# Designing a minibinder for RPC9, substitution by substitution

The target is DNA-directed RNA polymerase III subunit RPC9 from Acrobeloides nanus: TLKMEVVDPTNMLLTNQEVLTLLKEVKARPQPGKRSRNHATIVHETMKYLSTSPAAAQNRQHIEKLILSVEKFKLFPFEIMQLINLRPSTQVELQLLIEEAEERLTVDQVDELLKIIKNCLPPQKKEN

The starting binder has 64 residues: SLSSREEALAQNIVRIFSQRFKEEMREAKKSGGKPSKKEALKAIKRLLELLYSFAKEFGIRITD

This is the structural model for those sequences.
Amino acid sequence: TLKMEVVDPTNMLLTNQEVLTLLKEVKARPQPGKRSRNHATIVHETMKYLSTSPAAAQNRQHIEKLILSVEKFKLFPFEIMQLINLRPSTQVELQLLIEEAEERLTVDQVDELLKIIKNCLPPQKKEN
Amino acid sequence: SLSSREEALAQNIVRIFSQRFKEEMREAKKSGGKPSKKEALKAIKRLLELLYSFAKEFGIRITD
């Protein structure tokens, strides 16, 4: 069974927008040596994936506005990151991202969260 | 020496690939054994091999 998770992470959660920004900087700054061929492939594949995600339309101001707007819901940082990264638009999508959502949030609060997400985060650009 | 910023980037790339692998596995399941499913699984295998090499280069431990 394939399960790919970091063992003992160093607590460095980044939104996908922050990752995309850093990858652009890494690509713009050539590194000496050719031992990084796999590195270059991974960077390229990650940027390609993120360019079709909500992160491609986001900036720092969108993310900061969301974080402040959802503060009252007492969400875990990982949950907030997932809201930013995945931009759920339905109750089911949102509830899948919040641990024990039915016990922590009322239906009205879930609706309020969805409105906040829609107002703070631009929709991802879709391929034609 | 690896900066904390570079380490954070590397760990988040691993997280992003994990999410991507989950999505690719879901897509392969929908294909129901067609040739496109076999091609998707080959692509997933290739990406897994690259990710293991990348993680090792940065000293990141990952589960099997």
């Amino acid at each position: 069974t394939l399960k790919m998770e970091v063992v003992d992470p160093t607590n460095m959660l980044l939104t996908n927008q922050e990752v995309l920004t850093l990858l652009k900087e890494v690509k713009a700054r050539p590194q000496p040596g050719k031992r990084s061929r796999n590195h270059a492939t991974i960077v390229h594949e990650t940027m390609k994936y993120l360019s079709t995600s909500p992160a491609a339309a986001q900036n720092r101001q969108h993310i900061e506005k969301l974080i402040l707007s959802v503060e009252k819901f007492k969400l875990f940082p990982f949950e907030i990151m997932q809201l930013i990264n995945l931009r759920p638009s339905t109750q089911v999508e949102l509830q899948l991202l919040i641990e024990e959502a039915e016990e922590r949030l009322t239906v009205d609060q879930v609706d309020e969260l969805l409105k906040i997400i829609k107002n703070c985060l631009p929709p991802q650009k879709k391929e034609n | 020496s690896l900066s904390s910023r570079e380490e954070a980037l590397a760990q988040n790339i691993v997280r992003i690939f994990s999410q991507r692998f989950k999505e690719e596995m879901r897509e392969a399941k929908k294909s129901g054994g067609k040739p496109s499913k076999k091609e998707a699984l080959k692509a997933i295998k290739r990406l897994l091999e690259l990710l293991y090499s990348f993680a090792k280069e940065f000293g990141i431990r990952i589960t099997d």

The binder's first helix lies across target V19, L22, T46 and Y49 and reaches the target's N-terminal loop. Its second helix meets target N38, H39 and I42, while its C-terminal tail runs alongside target K3 to V7. All structures and binding changes described here are computed predictions, not experimental observations.

Each variant is compared with the working design, the best one so far. Substitutions are always in the binder, and target residues are labelled as such.

## The two helices and the tail

Q: Binder L50 rests against target N38, T41 and I42. What does L50F do?

A: It is expected to hurt, and no reliable binding pose emerges. The ring may be too bulky for this spot on the target helix.

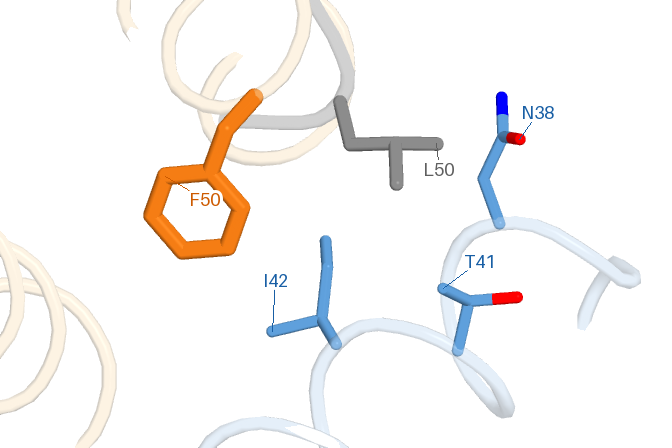
L50F beside target N38, T41 and I42, with the old side chain gray, the new one orange and target residues blue. Throughout, dashed lines are the polar contacts of just the one model drawn; a bond that most other predictions lack is treated as absent in the text.

Q: Binder L9 sits against target V19, L22 and L23, and binder V14 touches target V6. How does L9A/V14W fare?

A: The pair is predicted to be harmful, and the binder's placement becomes uncertain. Alanine may leave a hydrophobic patch uncovered, or tryptophan may crowd the target loop; their effects cannot be separated.

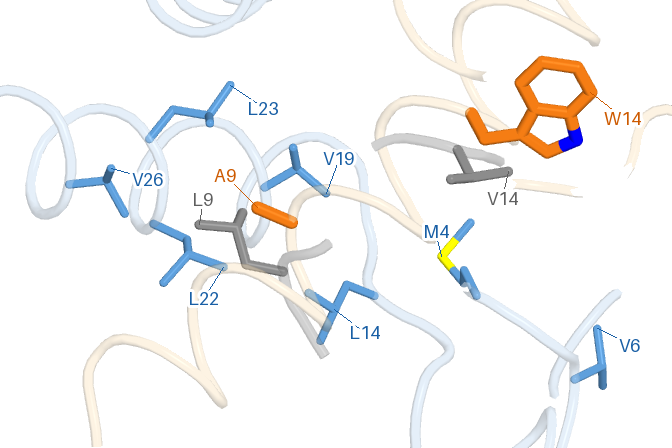
L9A/V14W with target V6, V19, L22 and L23.

Q: In the tail, I60 touches target V6. Does shortening it with I60V matter?

A: The change is predicted to be harmless but brings no gain, so I60 stays. Valine makes no lasting target contact, which suggests that this one is dispensable.

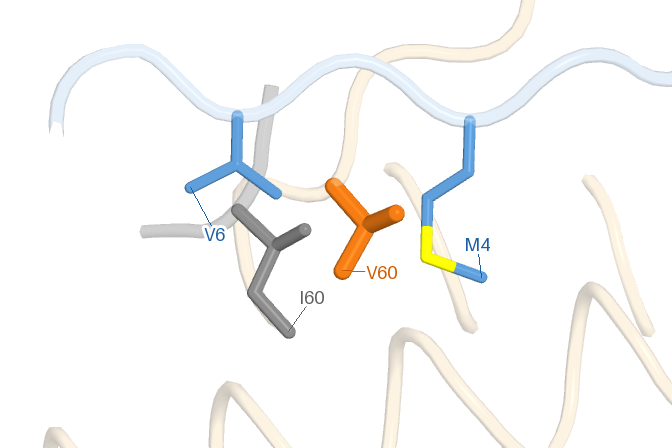
I60V near target M4 and V6.

Q: What if L50, lying against target N38, T41 and I42, becomes small and polar through L50S?

A: This is expected to help, and L50S enters the working design. Serine hydrogen-bonds to target N38 and still touches target I42, although salt bridges from binder R20 and R61 disappear. A small polar group probably suits this partly polar spot better than leucine or phenylalanine.

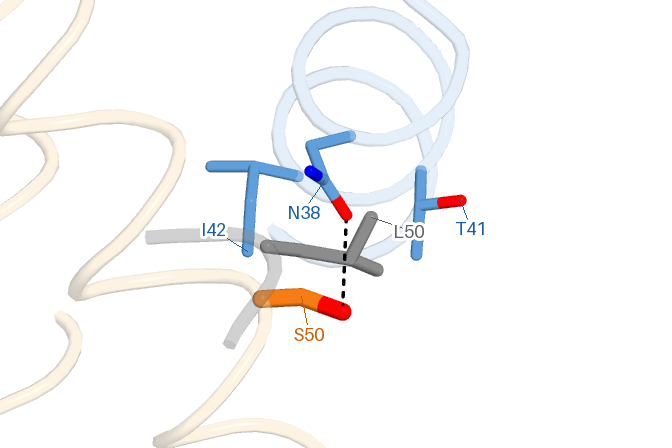
L50S with target N38, T41 and I42.

Q: Binder L48 touches target M4, while T63 in the tail hydrogen-bonds with the backbone of target M4 and E5. What comes of L48F/T63N?

A: Together they are expected to hurt. F48 spreads over target L2, K3 and M4, but N63 keeps only a backbone bond to target E5, and binder S18 and F21 stop packing against target M4. Either a looser tail or crowding by the ring could be responsible.

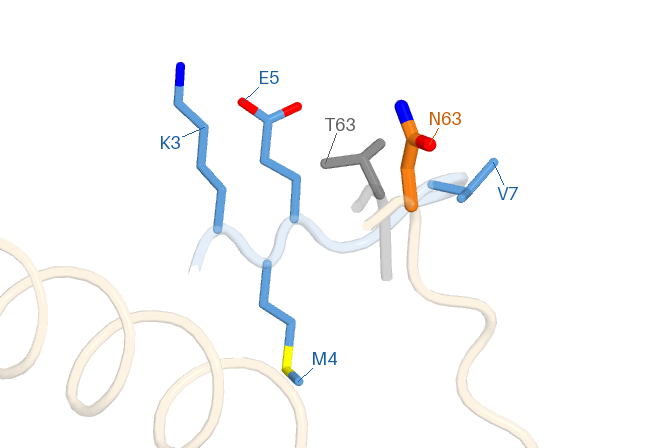
T63N alongside target K3, M4, E5 and V7.

## Around target L14, H39 and V7

Q: Binder R15 hydrogen-bonds to the backbone of target L14 and leans on target M81. What is the effect of R15A?

A: It is predicted to be harmful. Alanine has no stable contact with the target, presumably because it lacks arginine's reach and side-chain hydrogen-bond donors.

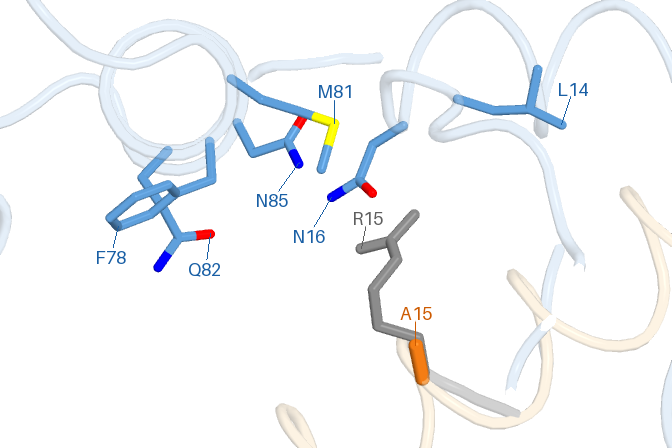
R15A with target L14, N16 and M81.

Q: Binder Q19 touches target L86, and binder F54 lies against target H39 and I42. How does Q19S/F54Y compare?

A: This variant is expected to hurt. Y54 keeps the ring's partners, but S19 no longer reaches the target, and binder F58 loses target H39. The shorter side chain at 19 is a plausible cause, though this pair alone cannot show it.

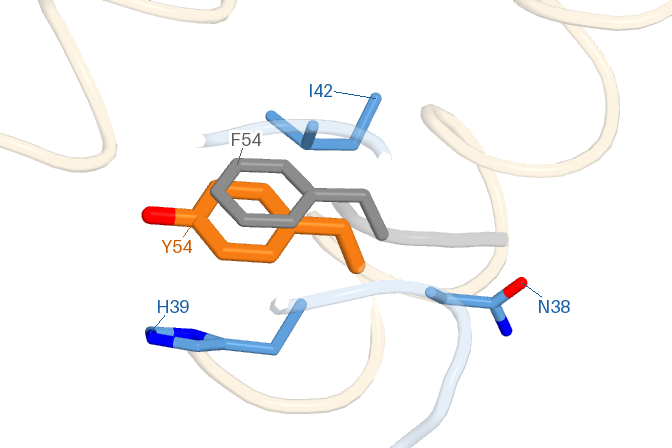
F54Y beside target N38, H39 and I42.

Q: Suppose F54L replaces that ring on target H39 and I42 with another hydrophobic group. What follows?

A: The substitution is predicted to be very harmful. Leucine touches the same residues, yet binder F17 loses target I42, and binder S18 and F21 lose contacts with target M4. A broad aromatic ring may be needed to seat both helices.

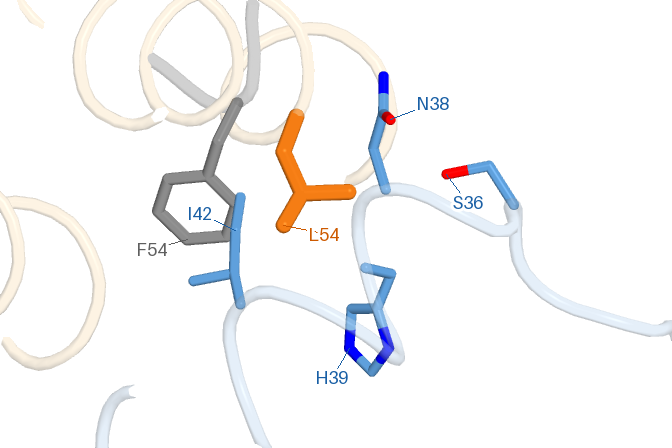
F54L with target S36, N38, H39 and I42.

Q: Binder E57 hydrogen-bonds to target S36, and binder R61 both touches target V7 and pairs with its backbone. What about E57T/R61I?

A: The combination is expected to hurt. T57 has no steady partner, and the backbone of I61 pairs with target E5 instead. The tail may have slipped, or the lost bond to target S36 may matter.

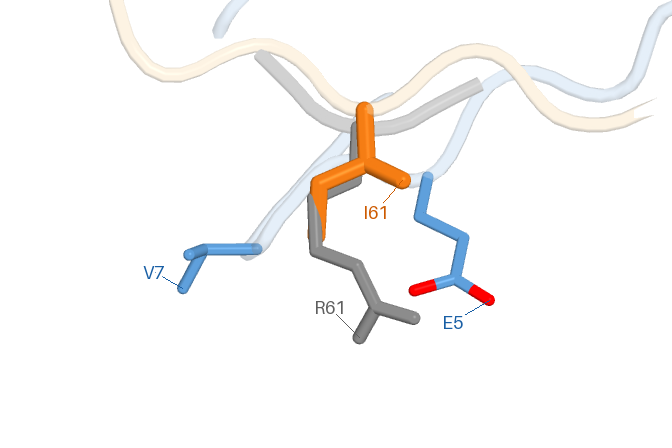
R61I near target E5 and V7.

## The first helix and the target's N-terminal loop

Q: Binder I13 rests on target T46, while R15 reaches target L14 and M81. What happens with I13H/R15W?

A: It is expected to hurt badly, and no dependable pose is found. Histidine puts a polar ring at a packing position and tryptophan removes arginine's flexible hydrogen-bonding arm, so either may contribute.

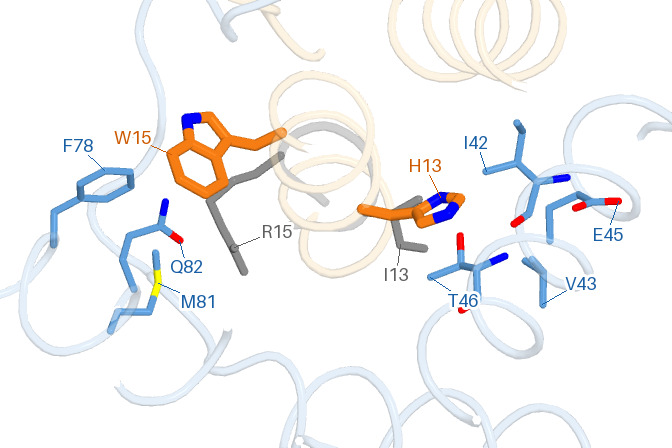
I13H/R15W overlaid on the working design's pose, near target I42, T46, F78 and M81.

Q: Binder S18 touches target M4 and hydrogen-bonds to its backbone. What does S18V do?

A: It is predicted to be helpful and joins L50S in the working design. Valine packs against target M4, while binder K22 now supplies a bond to that backbone. The likely benefit is a more hydrophobic partner for methionine, with the backbone still satisfied.

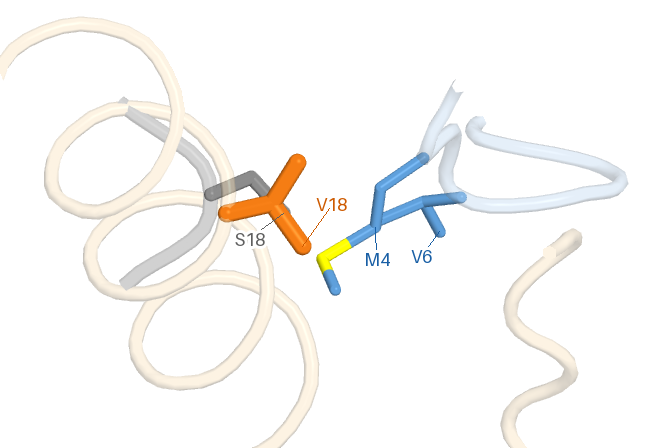
S18V with target M4 and V6.

Q: Binder Q11 only grazes target V6, D8 and P9, while binder F17 covers target I42, E45 and T46. How does Q11E/F17M fare?

A: The pair is expected to help, and both substitutions are carried forward. E11 nestles against target P9 and N11, hydrogen-bonding to the backbone of target T10 and N11 and to the latter's side chain. M17 retains target E45 and T46. Firmer anchoring on the loop may explain the gain, but neither substitution is tested alone.

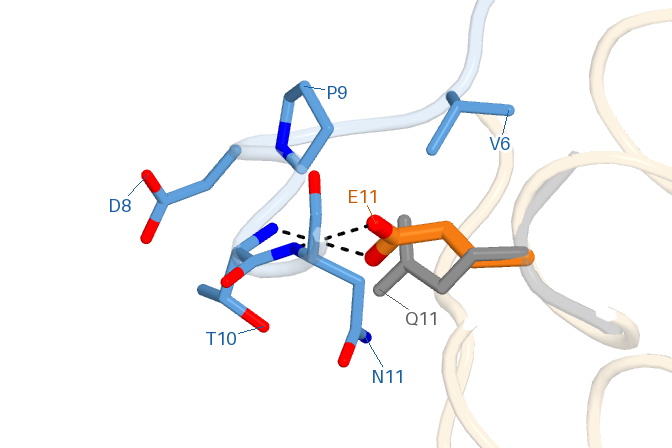
Q11E beside target P9, T10 and N11.

Q: In the tail, I62 touches target M4. Does moving its branch point with I62L make a difference?

A: This is predicted to be harmless, without improving the working design. Leucine touches target M4 and V6, while binder K22 and T63 lose some packing, so the changes may cancel.

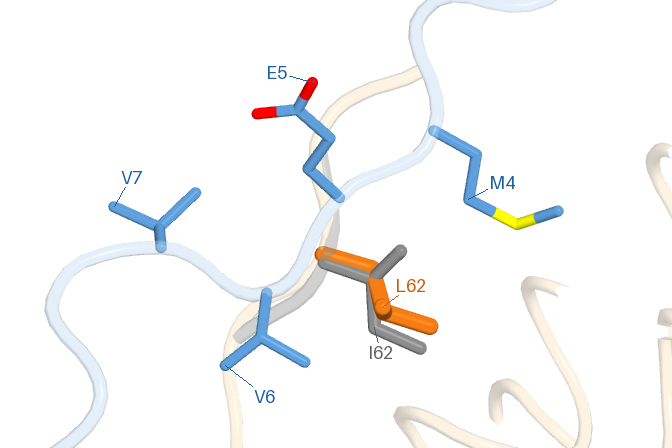
I62L alongside target M4, E5, V6 and V7.

## The central patch and its flanks

Q: Binder I16 sits among target N16, V19, Y49 and L50. What comes of enlarging it with I16W?

A: Tryptophan is predicted to be very harmful, leaving no trustworthy pose. The space that holds isoleucine is probably too tight for an indole ring.

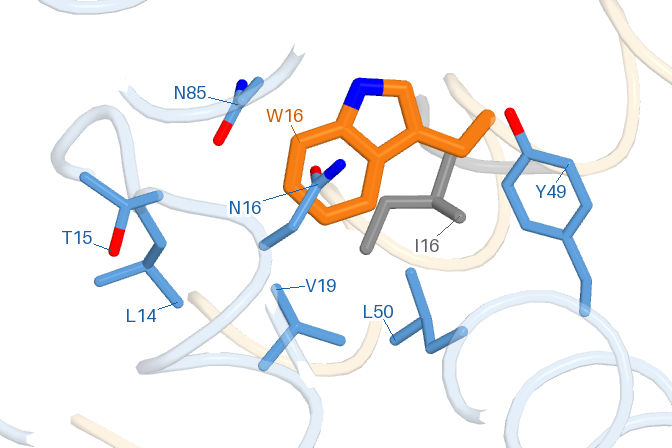
I16W among target N16, V19, Y49 and L50.

Q: Binder R15 still contacts target L14 and M81. How does R15A behave in the updated working design?

A: Once again it is expected to hurt. Alanine merely brushes target V6, and binder N12 loses its bond to the backbone of target M12. The repeat suggests that arginine's contacts matter in both backgrounds.

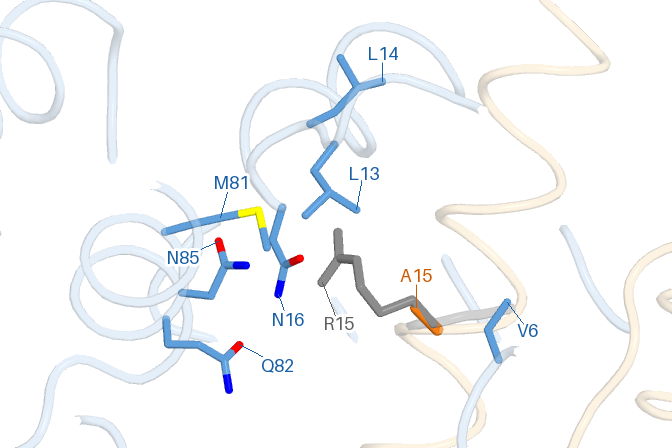
R15A with target V6, L13, L14 and M81.

Q: Binder F54 remains against target H39 and I42. What does F54Y do on its own?

A: It is predicted to be harmless, though with no advantage it is not kept. Tyrosine preserves the contacts, consistent with a need for an aromatic ring. This points toward Q19S as the trouble in Q19S/F54Y, although the working design has since changed.

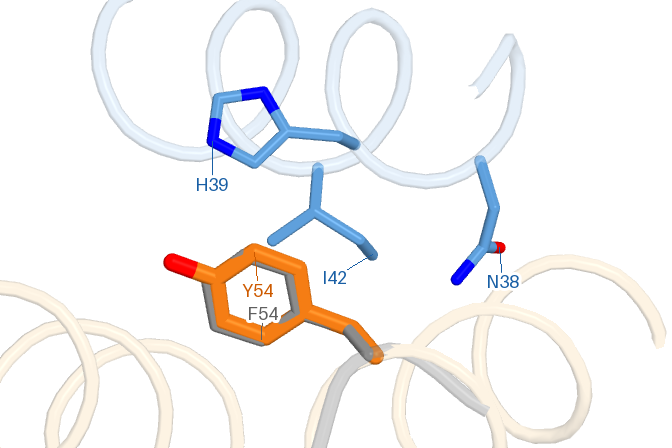
F54Y with target N38, H39 and I42.

Q: Binder S53 is only just in contact with target N38. What does S53N change?

A: It is expected neither to help nor to hurt, and S53 stays. Asparagine also just skims target N38, so this position probably contributes little.

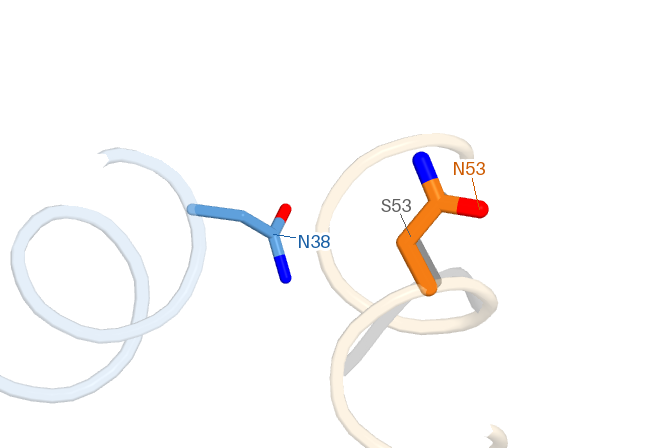
S53N next to target N38.

## The whole interface

The best design carries Q11E/F17M/S18V/L50S and is predicted to bind far better than the starting binder: SLSSREEALAENIVRIMVQRFKEEMREAKKSGGKPSKKEALKAIKRLLESLYSFAKEFGIRITD

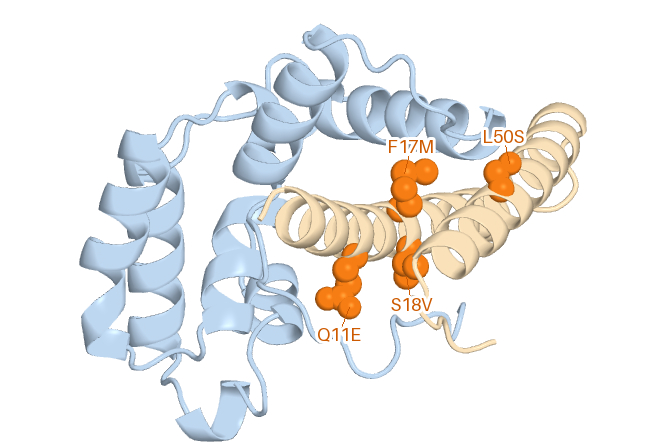
The final complex, with the target pale blue, the binder pale orange and side chains that differ from the start shown as orange spheres.

The predictions favor a first helix with aliphatic side chains at 9, 13 and 16, facing target V19, L22, T46 and Y49, although only position 16 is tested alone. They also favor arginine at 15 to reach the backbone of target L14, and valine at 18 against target M4. Glutamate at 11 and methionine at 17 are favored as a pair.

On the second helix, the predicted preference is for a small polar residue at 50 beside target N38, and for phenylalanine or tyrosine at 54 over target H39 and I42. The tail tolerates conservative swaps at 60 and 62, but appears to do best with its backbone pairing to target E5 and V7 intact.

The predictions argue against bulky rings at 16 or 50, truncating R15, and giving up the aromatic ring at 54.